Nanobody substitutions against a cytokinin phosphoribohydrolase

The target is cytokinin riboside 5'-monophosphate phosphoribohydrolase from Bacillota.

Target sequence: MKICVYGASSNEIDQAYFDAAYALGKDMAEKKIDLVFGGGDTGIMGAVYRGEKDNKGVTIGVAPRFFDKPGILAKECTQFIFTNTMRERKQKMDDLADAFIMAPGGIGTYEEFFEILTLKQLEQTKKPLVILNTKGYYDSLISLLNSTIENKFMSKDVMDLVIIVNDPFFAIEQIQKQLQEGKDN

Starting nanobody, numbered sequentially along the chain: EVQLVESGGGVVQPGGSLRLSCAASGFSISKYAMYWYRQAAGIERELIASIMSSGGTDYVDSVKGRFTISRDNSENTMYLQMNSLRAEDTGLYYCTAYRYDGKGKYVYSSAEYWGQGTLVTVSS

All structures and binding effects described here come from computation rather than measurement.

Round 1. The binder's CDR3 receives Y100->R and G102->H. Y100 lies against target D19, A23, P168 and F169 and hydrogen-bonds to D167, while G102 grazes target Q15 and D19. The pair is predicted to impair binding, so the starting design remains the parent sequence. The variant cannot be placed reliably, possibly because arginine substitutes poorly for a ring on this partly nonpolar patch.

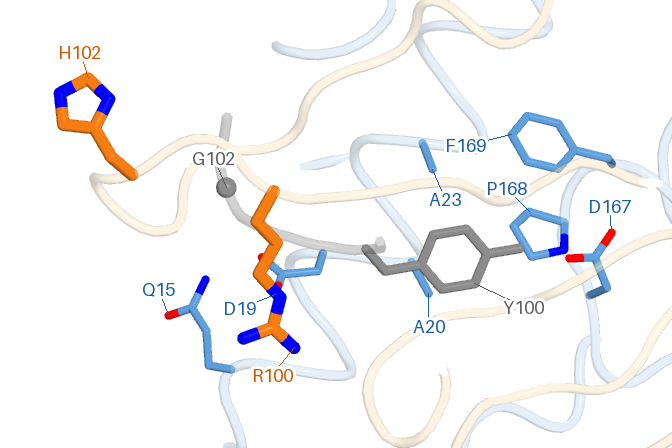
Y100->R and G102->H overlaid on the parent pose near target Q15, D19 and F169, with old side chains gray, new ones orange and target residues blue. Throughout, dashed lines are the polar contacts of just the one model drawn; the description keeps to bonds found in a majority of the models.

Round 2. Y98->R, Y100->W, K105->Y and V107->I all fall in CDR3. Y98 touches target F169, Y100 occupies the patch just described, and K105 and V107 make no lasting contact. Together they are predicted to improve binding and enter the parent sequence. R98 still meets target F169, W100 keeps D19, A23 and P168 but loses F169 and the D167 bond, and Y105 and I107 remain unengaged. These contacts do not explain the gain.

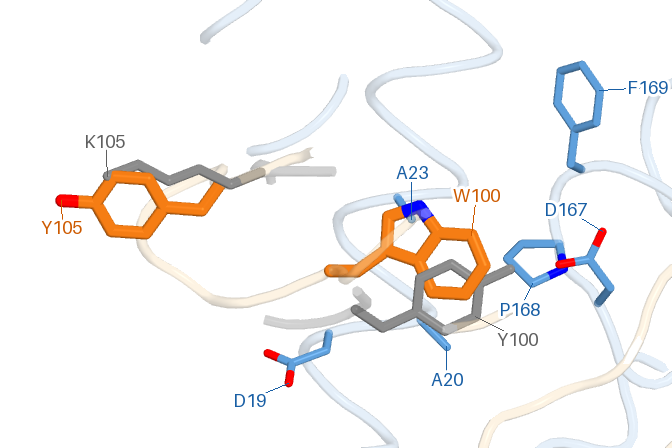
Y100->W and K105->Y, with target D19, A23, D167 and P168.

Round 3. Y59->V changes a CDR2 residue that brushes target F170, and W100->Y replaces the ring resting on target D19, A23 and P168. Binding is predicted to improve, and both substitutions are kept. V59 remains peripheral, while Y100 exchanges target P168 for Y22. Binder S50 and Y105 gain contact with target D167 and A47, respectively, and a backbone hydrogen bond from G104 to target Q15 replaces one from G102 to target D19. The smaller ring may let CDR3 settle better, although neither substitution is isolated.

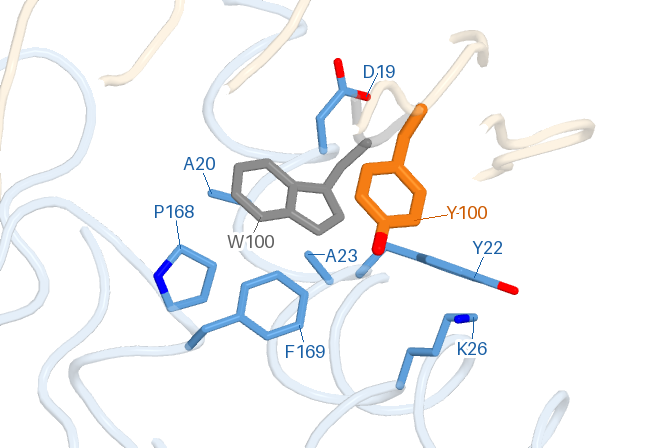
W100->Y beside target D19, Y22, A23 and P168.

Round 4. This round combines Y35->L, R98->L, Y100->F and G104->W. In CDR1, Y35 hydrogen-bonds to target D167 and, like R98, touches target F169. Y100 covers target D19, Y22 and A23, and the G104 backbone bonds to target Q15. The set is predicted to impair binding severely and is dropped. No dependable arrangement emerges; losing the Y35 hydroxyl or crowding the loop at 104 could be responsible.

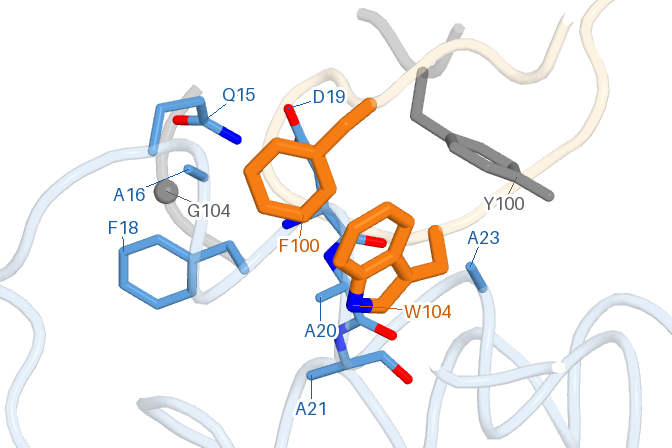
Y100->F and G104->W overlaid on the parent pose near target Q15, F18, D19 and A23.

Round 5. D58->Y replaces a CDR2 aspartate that contacts target V165, N166 and F170 and hydrogen-bonds to the backbone of N166 and D167. This substitution is predicted to impair binding greatly, and the parent sequence stands. The new contacts are uncertain, but a bulky ring probably cannot reproduce the bonds that a compact carboxylate accepts from backbone amides.

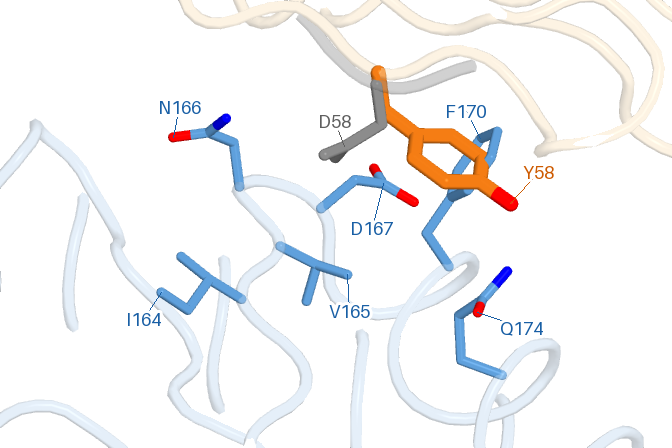
D58->Y overlaid on the parent pose beside target V165, N166, D167 and F170.

Round 6. Y35->A, T57->Q, R98->F and G102->H span all three CDRs. Y35 engages target D167 and F169, the T57 backbone bonds to target N166, R98 meets target F169, and G102 skims target Q15. Predicted binding is much impaired, and none is retained. Without a trustworthy pose the cause is unclear, though this set, like that of round 4, removes both Y35 and R98.

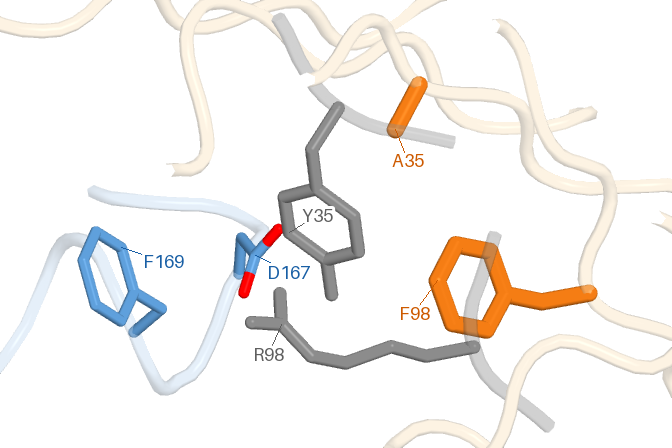
Y35->A and R98->F beside target D167 and F169.

Round 7. CDR3 takes R98->Q, Y100->K, G102->K and I107->V. R98 rests on target F169, Y100 on target D19, Y22 and A23, and I107 on target Y22, with G102 just reaching target Q15. The combination is predicted to impair binding sharply and is set aside. The model finds no convincing placement. As in round 1, exchanging the ring at 100 and the glycine at 102 may cost both packing and loop shape.

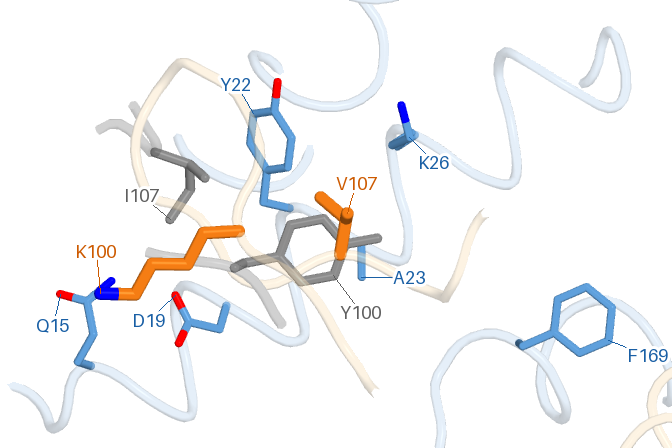
Y100->K and I107->V near target D19, Y22 and A23.

Round 8. M52->N and T57->H alter CDR2, where M52 lies against target N166 and D167 and the T57 backbone bonds to N166. A large impairment of binding is predicted, leaving the parent sequence unchanged. H57 preserves the bond, but N52 only grazes target N166. The binder shifts, and CDR3 loses contacts with target N11, Q15 and Y22. Methionine's longer side chain may help brace the interface.

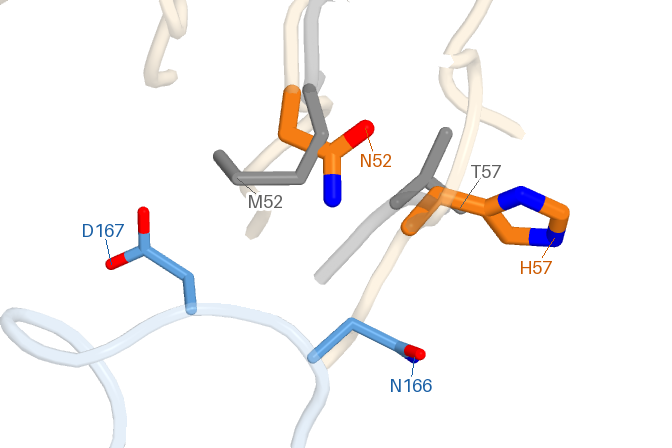
M52->N and T57->H beside target N166 and D167.

Round 9. D58->H accompanies Y105->T. D58 holds the target backbone at N166 and D167, while Y105 now spreads across target N11, F18, T42, A47 and R50. The pair is predicted to impair binding heavily and is discarded. No pose is well supported, plausibly because separate anchoring sites are disturbed at once.

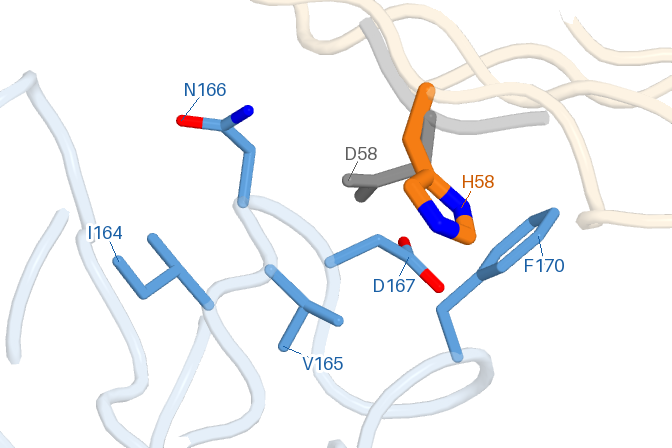
D58->H overlaid on the parent pose near target N166, D167 and F170.

Round 10. Here D58->N and Y105->R change the same sites, joined by V59->Y and K103->R, whose original residues lightly touch target F170 and Q15, respectively. Binding is predicted to be greatly impaired, so the parent sequence stays. In a shifted pose, N58 bonds to target N166 but no longer D167, neither arginine makes steady contact, and Y100 leaves target D19 and Y22. A new salt bridge from binder E46 to target K177 apparently cannot compensate.

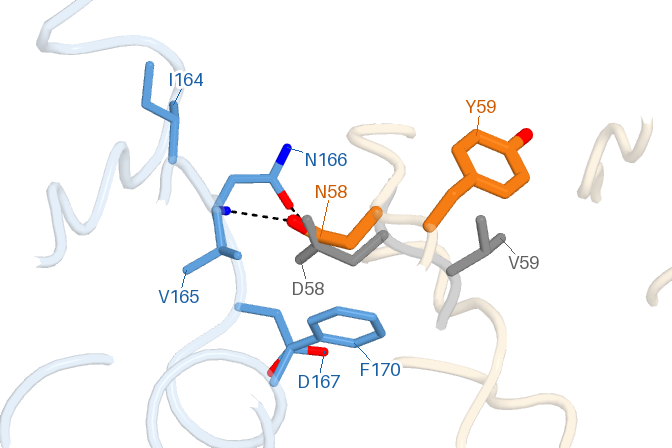
D58->N and V59->Y near target V165, N166, D167 and F170.

Round 11. D101->Y changes a CDR3 residue with no stable target contact. It is predicted to improve binding greatly and joins the parent sequence. Y101 makes no stable contact either, so the interface offers no direct explanation. Tyrosine might support the loop's conformation, or removing a negative charge might ease repulsion from acidic target residues such as D19.

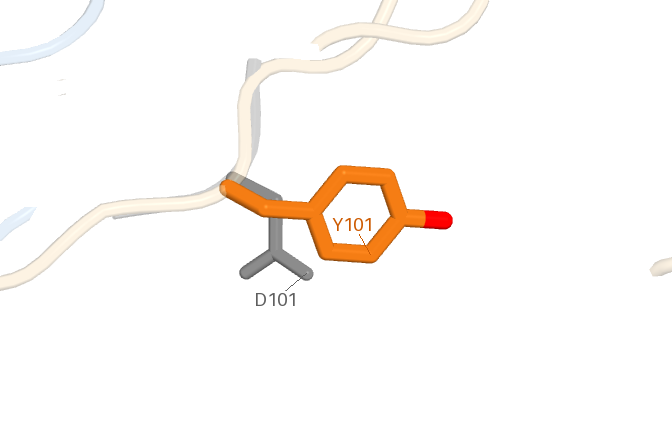
D101->Y, with no target residue close enough to be drawn.

Round 12. G102->H, now alone, adds a side chain where glycine scarcely meets target Q15. The substitution is predicted to impair binding strongly and is not kept. H102 contacts target Q15 and hydrogen-bonds to D19, yet the bond from binder G104 to Q15 disappears. Glycine probably permits a loop geometry worth more than the added contacts.

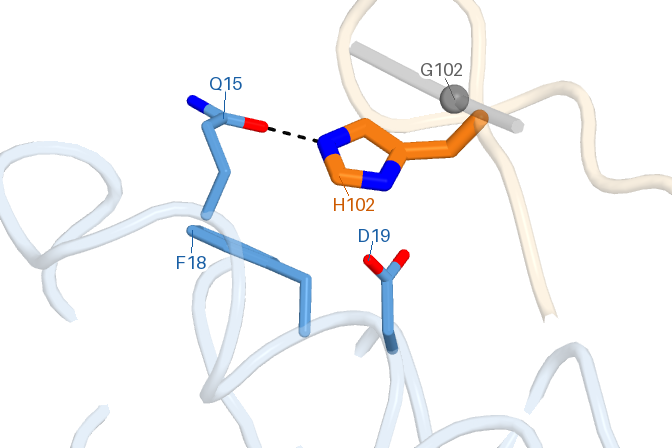
G102->H beside target Q15, F18 and D19.

Round 13. M52->E joins D58->N, V59->Y and Y105->R. M52 and D58 engage target N166 and D167, V59 brushes target F170, and Y105 covers the patch around target F18 and A47. This variant, predicted to impair binding severely, is also dropped. E52 retains only marginal contact, N58 loses the bond to target D167, and R105 keeps only target N11 and F18. Despite some new CDR3 contacts, binder T57 and D61 lose their links to target N166 and K177. A loosened CDR2, perhaps aggravated by repulsion between E52 and target D167, is a plausible cause.

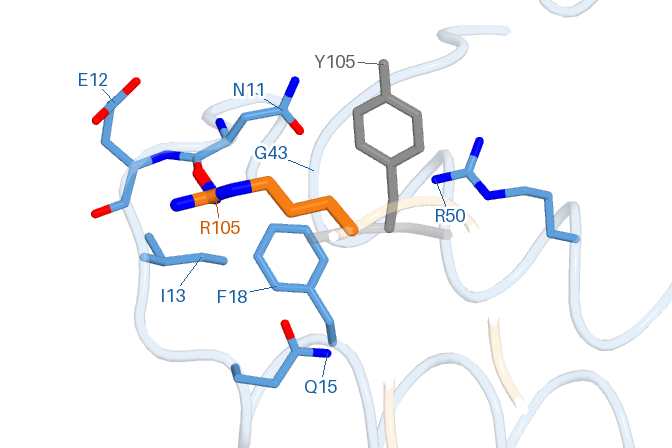
Y105->R near target N11, F18 and R50.

Round 14. S50->F enlarges a CDR2 residue lying against target D167 and F170. Predicted binding is greatly impaired, and serine stays. F50 additionally reaches target N166, but the binder moves, detaching M52 and breaking the T57 backbone bond. The ring seems to wedge its neighbours away from the target.

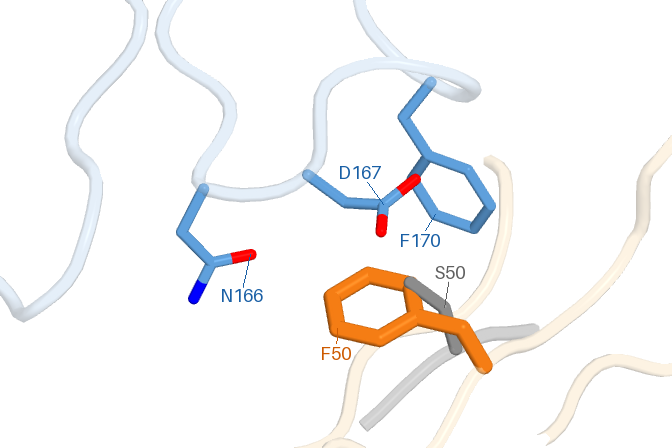
S50->F beside target N166, D167 and F170.

Round 15. Y105->L and I107->L replace the ring on target N11, F18, T42, A47 and R50 and the isoleucine on target Y22. They are predicted to impair binding by a wide margin, and neither is adopted. L107 still meets target Y22, while L105 loses target N11 and adds G43 and G46. The contacts hardly explain so large a loss, though side-chain shape at either position may matter.

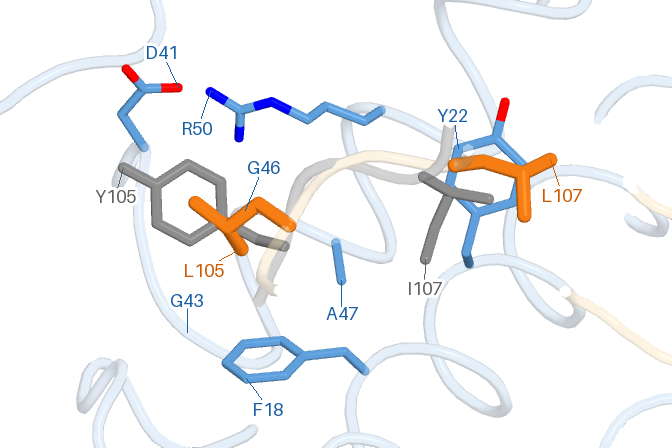
Y105->L and I107->L near target F18, Y22, A47 and R50.

The best design is that of round 11, predicted to bind far better than the start and carrying Y59->V, Y98->R, D101->Y, K105->Y and V107->I.

Final sequence: EVQLVESGGGVVQPGGSLRLSCAASGFSISKYAMYWYRQAAGIERELIASIMSSGGTDVVDSVKGRFTISRDNSENTMYLQMNSLRAEDTGLYYCTARRYYGKGYYIYSSAEYWGQGTLVTVSS

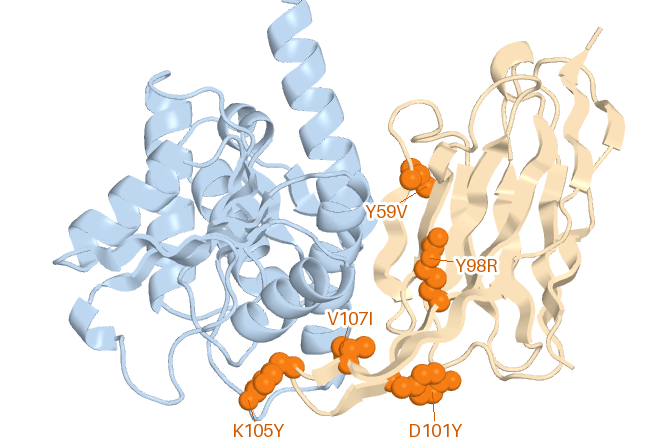
The final complex, with the target pale blue, the binder pale orange and side chains that differ from the start as orange spheres.

The predictions favor a binder that grips two regions of this target. Around target V165 to F170, they favor aspartate at binder position 58 for backbone hydrogen bonds and a small residue at 50, both supported by single substitutions. Evidence for tyrosine at 35 and methionine at 52 comes only from combinations. Binder L47, V60 and R98 help cover target F169 and F170, and D61 pairs with target K177.

Along the target helix bearing Q15 to A23 and the patch around A47, the preferred CDR3 has tyrosines at 100 and 105 and isoleucine at 107, again judged from combinations. Single substitutions favor glycine over histidine at 102 and tyrosine over aspartate at 101, although neither preferred residue makes much contact. The changes to avoid are bulk at 50, 58 or 102, even where it adds contacts, and probably flexible, positively charged replacements for the rings at 100 and 105.